# Substitutions in an antibody Fv against a DUF2442 protein

The target is a DUF2442 domain-containing protein from Verrucomicrobiales: MSTTLDTTQPTLQDCEVACLRVTEDFRLSLRFRDGLVAELDFRDDLAEDHGPMSEPLRDPAYFAQVAIEDGVLVWPHGYDIDPVTLHTWARQGYIA

The starting binder pairs heavy and light variable domains: VH: QVQLKESGPGLVAPSQSLSITCTVSGLSSTNYSDNWVRQPPGKGLEWLGMILASGEKFYNSTLKSRLSISKDNSKSQIFLKMNSLQTIDDARYYCVRGDYGDDYSTYWGQGTLVTVSA VL: QAVVTQESALTTSPGETVTLTCRSSTGAVTRGHGVNWVQEKPDHLFTGLIGATNNRFPGVPARFSGSLIGDKAALTITGAQTEDEAIYFCALSYDFDWVFGGGTKLTVL

Modelled complex:
């Protein structure tokens, strides 16, 4: 199975976000500590009901206030995204 | 198997623009980057820029005022335009696809030689 | 802009283990630099070897391995072959820019 992903399970440190850029409404370009570069579009995911903590992110001006704290994406009211989940989305190129 | 092939003008007059096309065949991951890299004669490699599968673009910060990268997904083509060429821009120009977004150098084209001369 | 530095030349012999290094002017090389290694053979034949610091691309011989050693990235060839004579480039990511090292000419004799 030398051609499978058996050699590359990311550690938590691998999944830390190193830098980000908000490129358009609800779109983020990301680079992770392991060097992964991707762009993710959050529009469709934010349209679904994920509870009250995610509601403020539906305003594109507010969404753009995302920051990196200790390798984690965080919005000003405290909403964050699990770094391992974010890394998985970035590798596959879409949000599941 | 991913294959890349560059097609360029060969010879460009000083101060003119360069346009190179990269044609990509084969499938890779859904999250890839297409990169432009050049190698001047007898020298090392210089990354010029990339375009992600999403269309987002990044340029070598020292050259970005002269560069434009675009693509046509319907033709599986990536384009490089570089303005104001001088003899220092003599090089073999390559397109390079990185698989999975974090492997920017996985697949290399054969390169196309560009010479800036009157 | 960051400068990436490699040995200009190294010589080894068939069967020997040789290690090429890659240093960043900005400090220690980390996994976040996403180190890639690329081989150049005559005439202008480029082959990707390693991405994401230590991820060997499909079809690359197992004698090639990537790692971080001290403050540097390293490409180790365990049991060098005569066909490994080539120029080897590393590339490091800084934010969204990629910077190549100057390349190491490996001679196998």
């Amino acid at each position: 199975m030398s051609t499978t992903l058996d050699t590359t399970q990311p550690t938590l440190q691998d999944c830390e976000v190193a830098c980000l850029r908000v490129t358009e409404d609800f779109r983020l370009s990301l680079r992770f500590r392991d060097g992964l570069v991707a762009e993710l579009d959050f529009r469709d995911d934010l349209a679904e009901d994920h509870g009250p903590m995610s509601e403020p992110l539906r305003d594109p001006a507010y969404f753009a206030q995302v920051a990196i704290e200790d390798g984690v994406l965080v919005w000003p009211h405290g909403y964050d995204i699990d770094p391992v989940t974010l890394h998985t989305w970035a590798r596959q190129g879409y949000i599941a | 198997q991913v294959q890349l092939k560059e097609s360029g003008p060969g010879l460009v007059a000083p101060s003119q623009s360069l346009s190179i096309t990269c044609t990509v065949s084969g499938l890779s991951s859904t999250n890839y980057s297409d990169n432009w890299v050049r190698q001047p004669p007898g020298k090392g490699l210089e990354w010029l820029g990339m375009i992600l599968a999403s269309g987002e673009k990044f340029y070598n910060s020292t050259l970005k005022s002269r560069l434009s990268i675009s693509k046509d997904n319907s033709k599986s083509q990536i384009f490089l335009k570089m303005n104001s060429l001088q003899t220092i821009d003599d090089a073999r120009y390559y397109c390079v696809r990185g698989d999975y977004g974090d492997d920017y150098s996985t697949y290399w084209g054969q390169g196309t030689l560009v010479t800036v001369s009157a | 802009q960051a400068v990436v530095t490699q040995e200009s030349a190294l010589t080894t012999s068939p069967g020997e283990t040789v290690t090429l290094t890659c240093r960043s002017s900005t400090g220690a090389v980390t996994r976040g630099h996403g180190v890639n290694w690329v081989q150049e053979k005559p005439d202008h034949l480029f082959t990707g070897l390693i991405g994401a610091t230590n991820n060997r691309f499909p079809g690359v011989p197992a004698r090639f391995s990537g790692s971080l050693i001290g403050d540097k990235a390293a490409l180790t060839i365990t049991g060098a072959q005569t066909e490994d004579e080539a120029i080897y480039f590393c590339a490091l990511s800084y934010d969204f820019d990629w910077v190549f090292g100057g390349g190491t000419k490996l001679t196998v004799l």

The target site centres on strand residues 18–21, 23, 29–31 and 35–39, where hydrophobic L36 and V37 lie among charged R21, R31 and E39. It also takes in the loop residues R33 and D34 and a helical stretch around R91. Numbering runs sequentially along each chain, without an antibody numbering scheme.

All structures and binding effects described here are predictions, and none has been measured. Each mutant is built from and compared with the working design, the best one so far. Initially this is the starting Fv, which cannot be placed reliably on the target.

## Heavy N31E

This substitution puts a negative charge in CDR-H1, replacing an asparagine whose contacts are unknown. It is predicted to impair binding and is dropped. The mutant's placement is also uncertain, so no particular charge clash can be blamed.

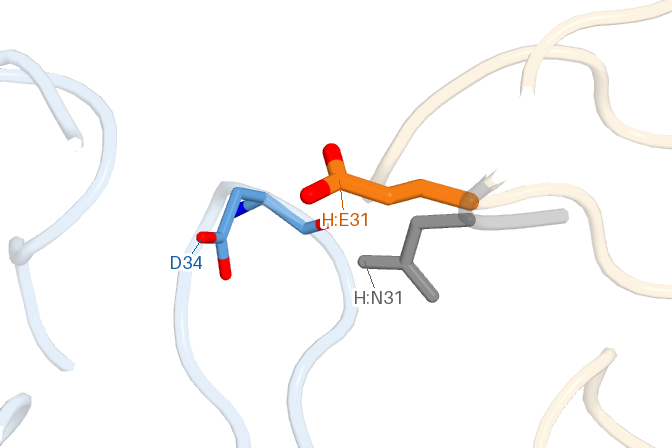
Heavy N31E near target D34, with the old binder laid onto the new pose, the old side chain gray, the new one orange and the target blue. Each close-up shows one of several predicted models, with close polar atoms joined by dashes; the text goes by what most predictions agree on, which may be fewer bonds.

## Light V35A

In CDR-L1, a valine with no established target partner shrinks to alanine. The change is predicted to be harmless, though it brings no gain and leaves the binding geometry unresolved. The working design keeps valine.

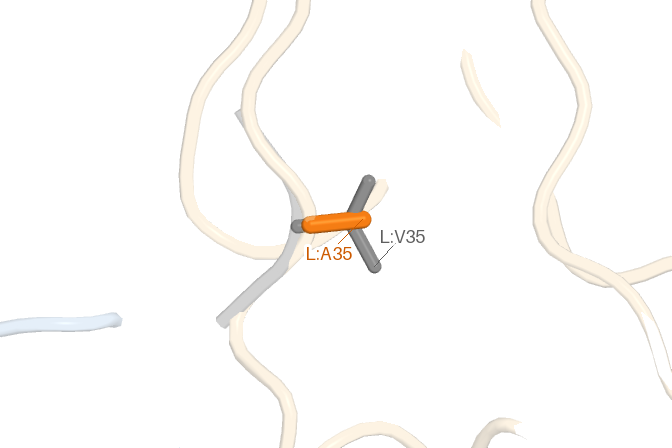
Light V35A, with the old binder laid onto the new pose and no target residue close enough to draw.

## Light G34Y

The neighbouring CDR-L1 glycine, also without assignable contacts, becomes a bulky tyrosine. This is predicted to be harmful, and glycine stays. The loop may need glycine's small size or backbone freedom, but there is no dependable complex to confirm that.

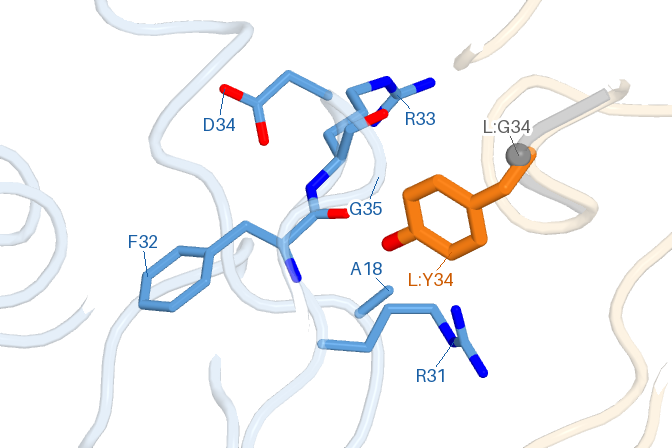
Light G34Y near target A18 and R31 through G35, with the old binder superimposed on the new pose.

## Heavy L52G + light F96Y

Heavy L52 in CDR-H2 loses its side chain, while light F96 in CDR-L3 gains a hydroxyl. Neither has known contacts at this stage. Together the substitutions are predicted to impair binding, and both are discarded. Each reduces hydrophobic character, but their effects cannot be separated.

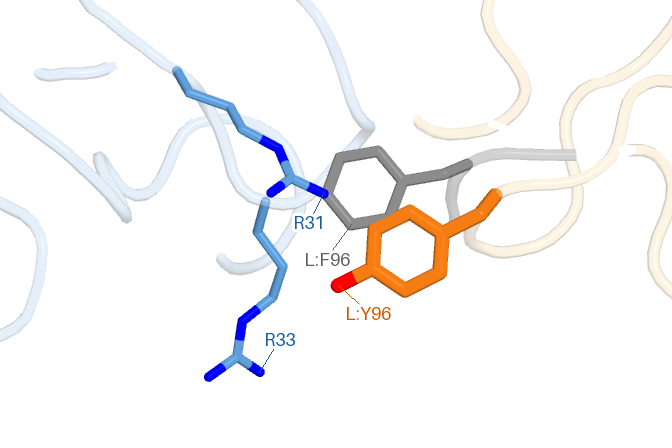
Light F96Y near target R31 and R33, with the old binder laid onto the new pose.

## Heavy E56M

Methionine replaces a CDR-H2 glutamate whose partners are undefined, removing a charge while keeping a long side chain. The prediction is that this harms binding, so glutamate remains. The modelled complex is too uncertain to say why.

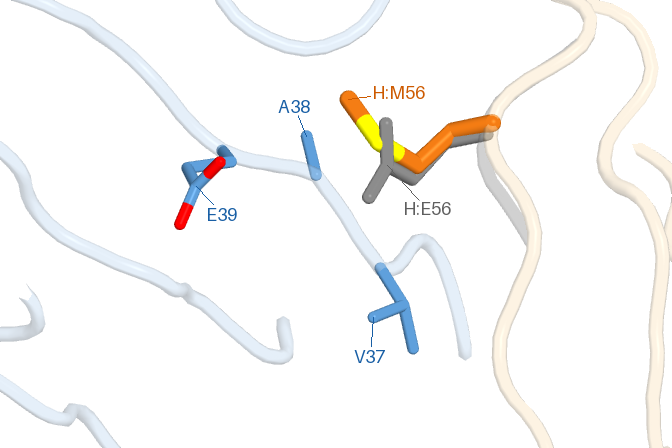
Heavy E56M near target V37, A38 and E39, with the old binder overlaid on the new pose.

## Heavy S54D

Also in CDR-H2, a serine with no settled contacts becomes aspartate. Binding is predicted to be impaired, and serine is retained. Exchanging a hydrogen-bond donor for a charged acceptor could be costly, although the mutant offers no trustworthy contacts to check.

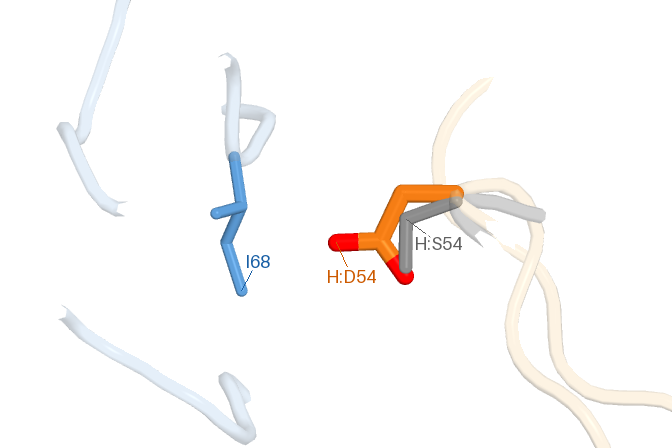
Heavy S54D near target I68, with the old binder laid onto the new pose.

## Heavy N31L

Heavy N31, still without defined partners, becomes leucine, which is similar in size but nonpolar. This is predicted to be probably harmful and is not kept. The Fv's position remains unclear, as does the cause.

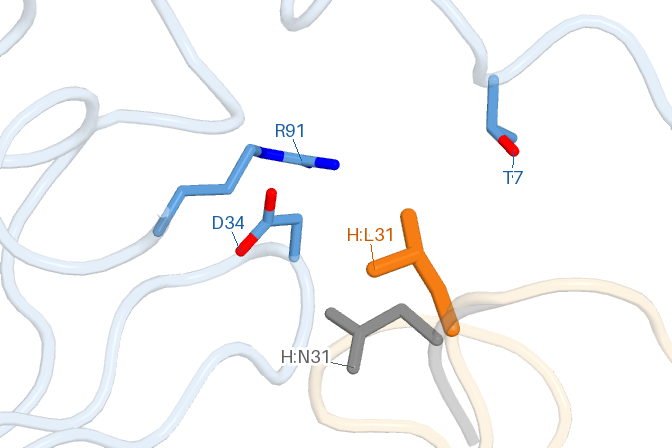
Heavy N31L near target T7, D34 and R91, with the old binder superimposed on the new pose.

## Heavy L52R + heavy F58W

Two hydrophobic CDR-H2 residues with undetermined contacts grow larger, and one gains a positive charge. The pair is predicted to impair binding and is set aside. Either bulk or charge might be responsible, and the unresolved interface cannot distinguish them.

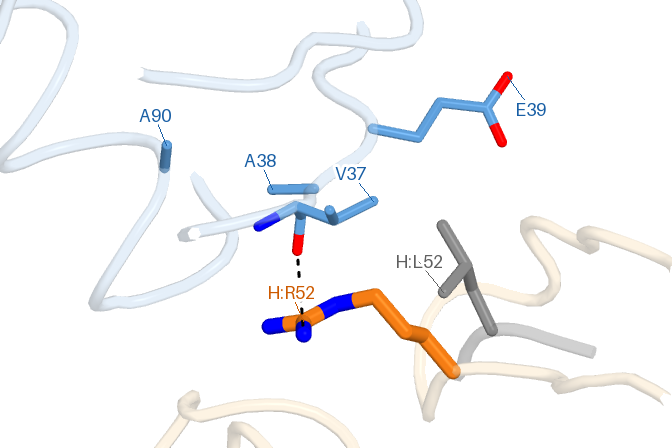
Heavy L52R with target V37, A38, E39 and A90.

## Light G32S + light F96L

Light G32 in CDR-L1 gains a small polar side chain, and light F96 trades its aromatic ring for a branched aliphatic group. What either originally touches is uncertain. The combination is predicted to be harmful, so neither is adopted. Both mutants that alter light F96 fare worse, hinting that phenylalanine suits this position, but each carries a second substitution.

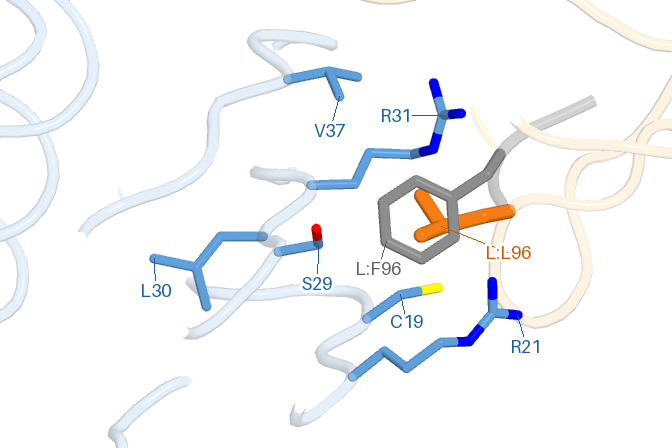
Light F96L with target C19, R21, S29, L30, R31 and V37.

## Heavy N31R

The CDR-H1 asparagine, its contacts still unknown, now becomes a long, positively charged arginine. This is predicted to impair binding, and asparagine stays. No reliable contacts explain it, but with both charges disfavoured, the position may prefer a neutral residue.

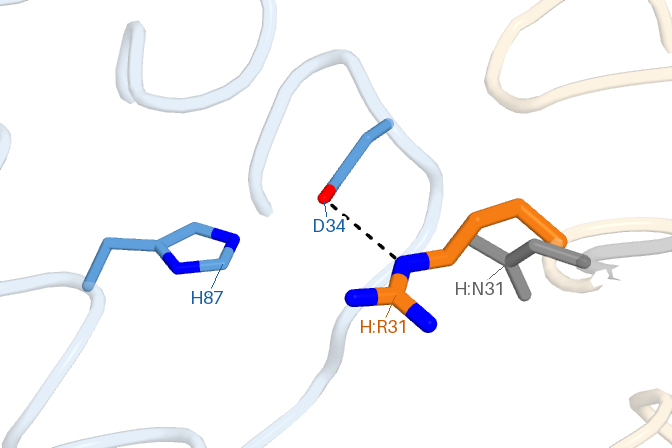
Heavy N31R near target D34 and H87, with the old binder laid onto the new pose.

## Light S93A

A CDR-L3 serine with no established partner loses its hydroxyl. The substitution is predicted to improve binding, and this mutant becomes the working design.

The Fv now has a well-defined position on the target, with light A93 resting against target R31. A methyl group may suit the nonpolar part of that arginine better than a hydroxyl does, or it may help CDR-L3 adopt a fitting shape.

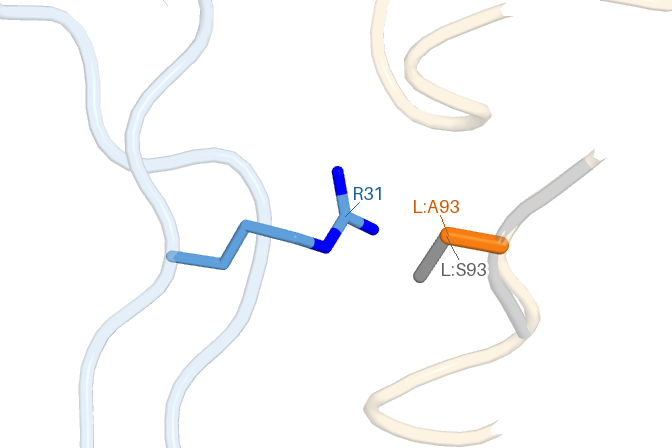
Light S93A beside target R31, with the old binder overlaid on the new pose.

## Heavy N31I + heavy Y100L

Both positions receive branched hydrophobic side chains. In the working design, heavy N31 lies against target R91 and hydrogen-bonds to its backbone. Heavy Y100, in CDR-H3, contacts target G35 and L36 and hydrogen-bonds to the backbone of G35.

The pair is predicted to be very harmful and is discarded. The complex loses its defined geometry. Removing the polar groups or the tyrosine's broad ring could explain this, but the mutant does not show which matters more.

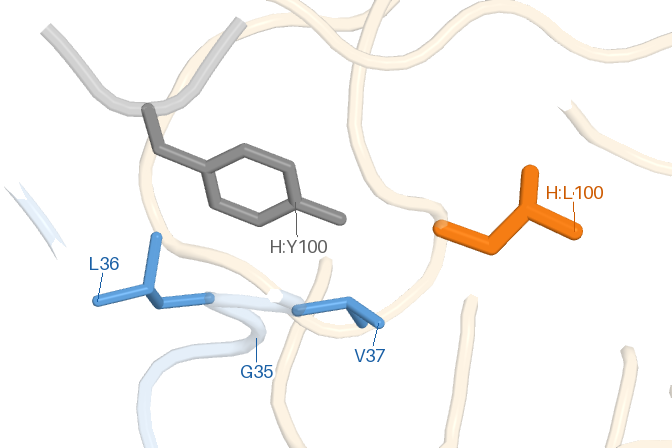
Heavy Y100L near target G35, L36 and V37, with the mutant laid onto the earlier design's pose.

## Heavy N31L in the light S93A background

Leucine again replaces heavy N31, this time where the asparagine touches target R91 and bonds to its backbone. Binding is predicted to be severely impaired, and the working design is unchanged.

The mutant can no longer be positioned with confidence. Because this is a single substitution, it shows that heavy position 31 matters in its own right, plausibly because a polar amide suits the surroundings of target R91 better than a branched hydrocarbon.

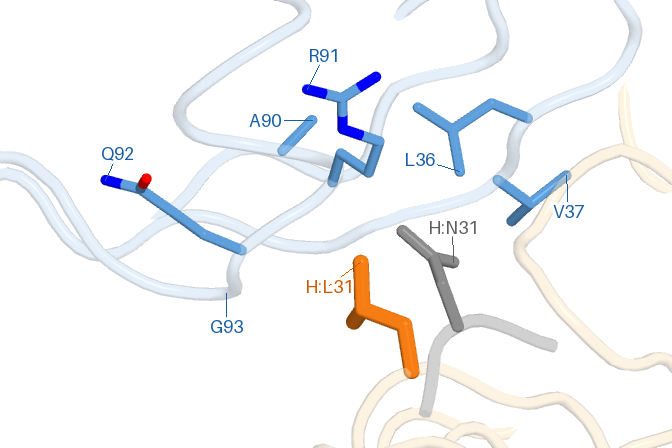
Heavy N31L with target L36, V37 and A90 through G93.

## Heavy N31Q + light G32A

Heavy N31, which contacts target R91 and bonds to its backbone, keeps its amide but lengthens by one methylene. Light G32, whose backbone hydrogen-bonds to target R31, gains a methyl group. The pair is predicted to improve binding greatly, and both substitutions join light S93A in the working design.

Heavy Q31 still lies against target R91, although the hydrogen bond is gone, and light A32 preserves its backbone bond. These contacts do not explain so large a gain. Glutamine may fit better, or alanine may stiffen CDR-L1, but neither can be credited alone.

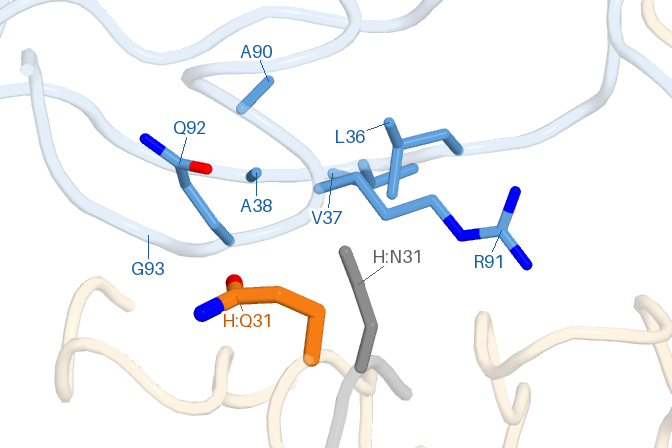
Heavy N31Q with target L36, V37, A38 and A90 through G93.

## Light A32D

Light A32, which engages target R31 through its backbone, becomes aspartate. This is predicted to be helpful and is carried forward.

Light D32 keeps the backbone bond, presses against target A18 and forms a salt bridge with target R33. Elsewhere, heavy Q31 gains contact with target L36. The likely benefit is a short acidic side chain meeting a basic patch without disturbing the existing bond.

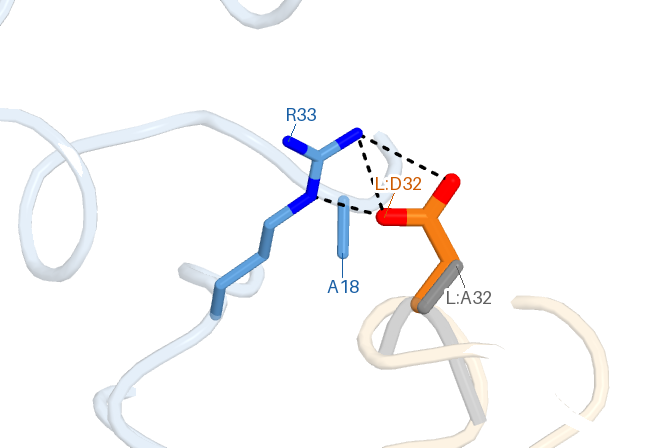
Light A32D with target A18 and R33.

## Heavy N31Q + light G32D + light S93A

The best design overall carries these three substitutions relative to the start: VH: QVQLKESGPGLVAPSQSLSITCTVSGLSSTQYSDNWVRQPPGKGLEWLGMILASGEKFYNSTLKSRLSISKDNSKSQIFLKMNSLQTIDDARYYCVRGDYGDDYSTYWGQGTLVTVSA VL: QAVVTQESALTTSPGETVTLTCRSSTGAVTRDHGVNWVQEKPDHLFTGLIGATNNRFPGVPARFSGSLIGDKAALTITGAQTEDEAIYFCALAYDFDWVFGGGTKLTVL

Together they are predicted to improve binding greatly over the starting Fv, and the interface is modelled with confidence.

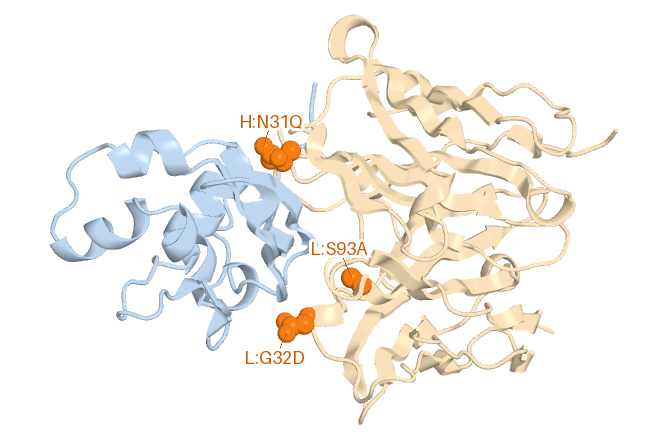
The whole final complex, with the target pale blue, the binder pale orange and side chains that differ from the start as orange spheres.

## What this target wants from a binder

The predictions favour hydrophobic and aromatic cover over the target's strands. Light F96 lies across target C19, L20, R21, S29, L30 and V37. Heavy L52 meets target V37 and A38, heavy F58 meets target R21 and S29, and heavy Y100 covers target G35 through V37. Their importance is inferred mainly from the model, since none is substituted alone.

Around this core, the predictions favour matched polar chemistry. Light D32 pairs with target R33, and heavy D102 with target R91. Heavy S54 hydrogen-bonds to target E39, which may explain why aspartate is disfavoured there. Charge is an imperfect guide, however: heavy E56 sits near that same glutamate, yet replacing it with methionine in the starting Fv is predicted to impair binding.

The favoured designs also have a neutral amide at heavy 31 and alanine at light 93, although that alanine's contact with target R31 is not evident in the final model. The predictions argue against charged or branched hydrophobic residues at heavy 31, tyrosine at light 34, and, more tentatively, changes to the leucine and aromatic residues that cover the strands.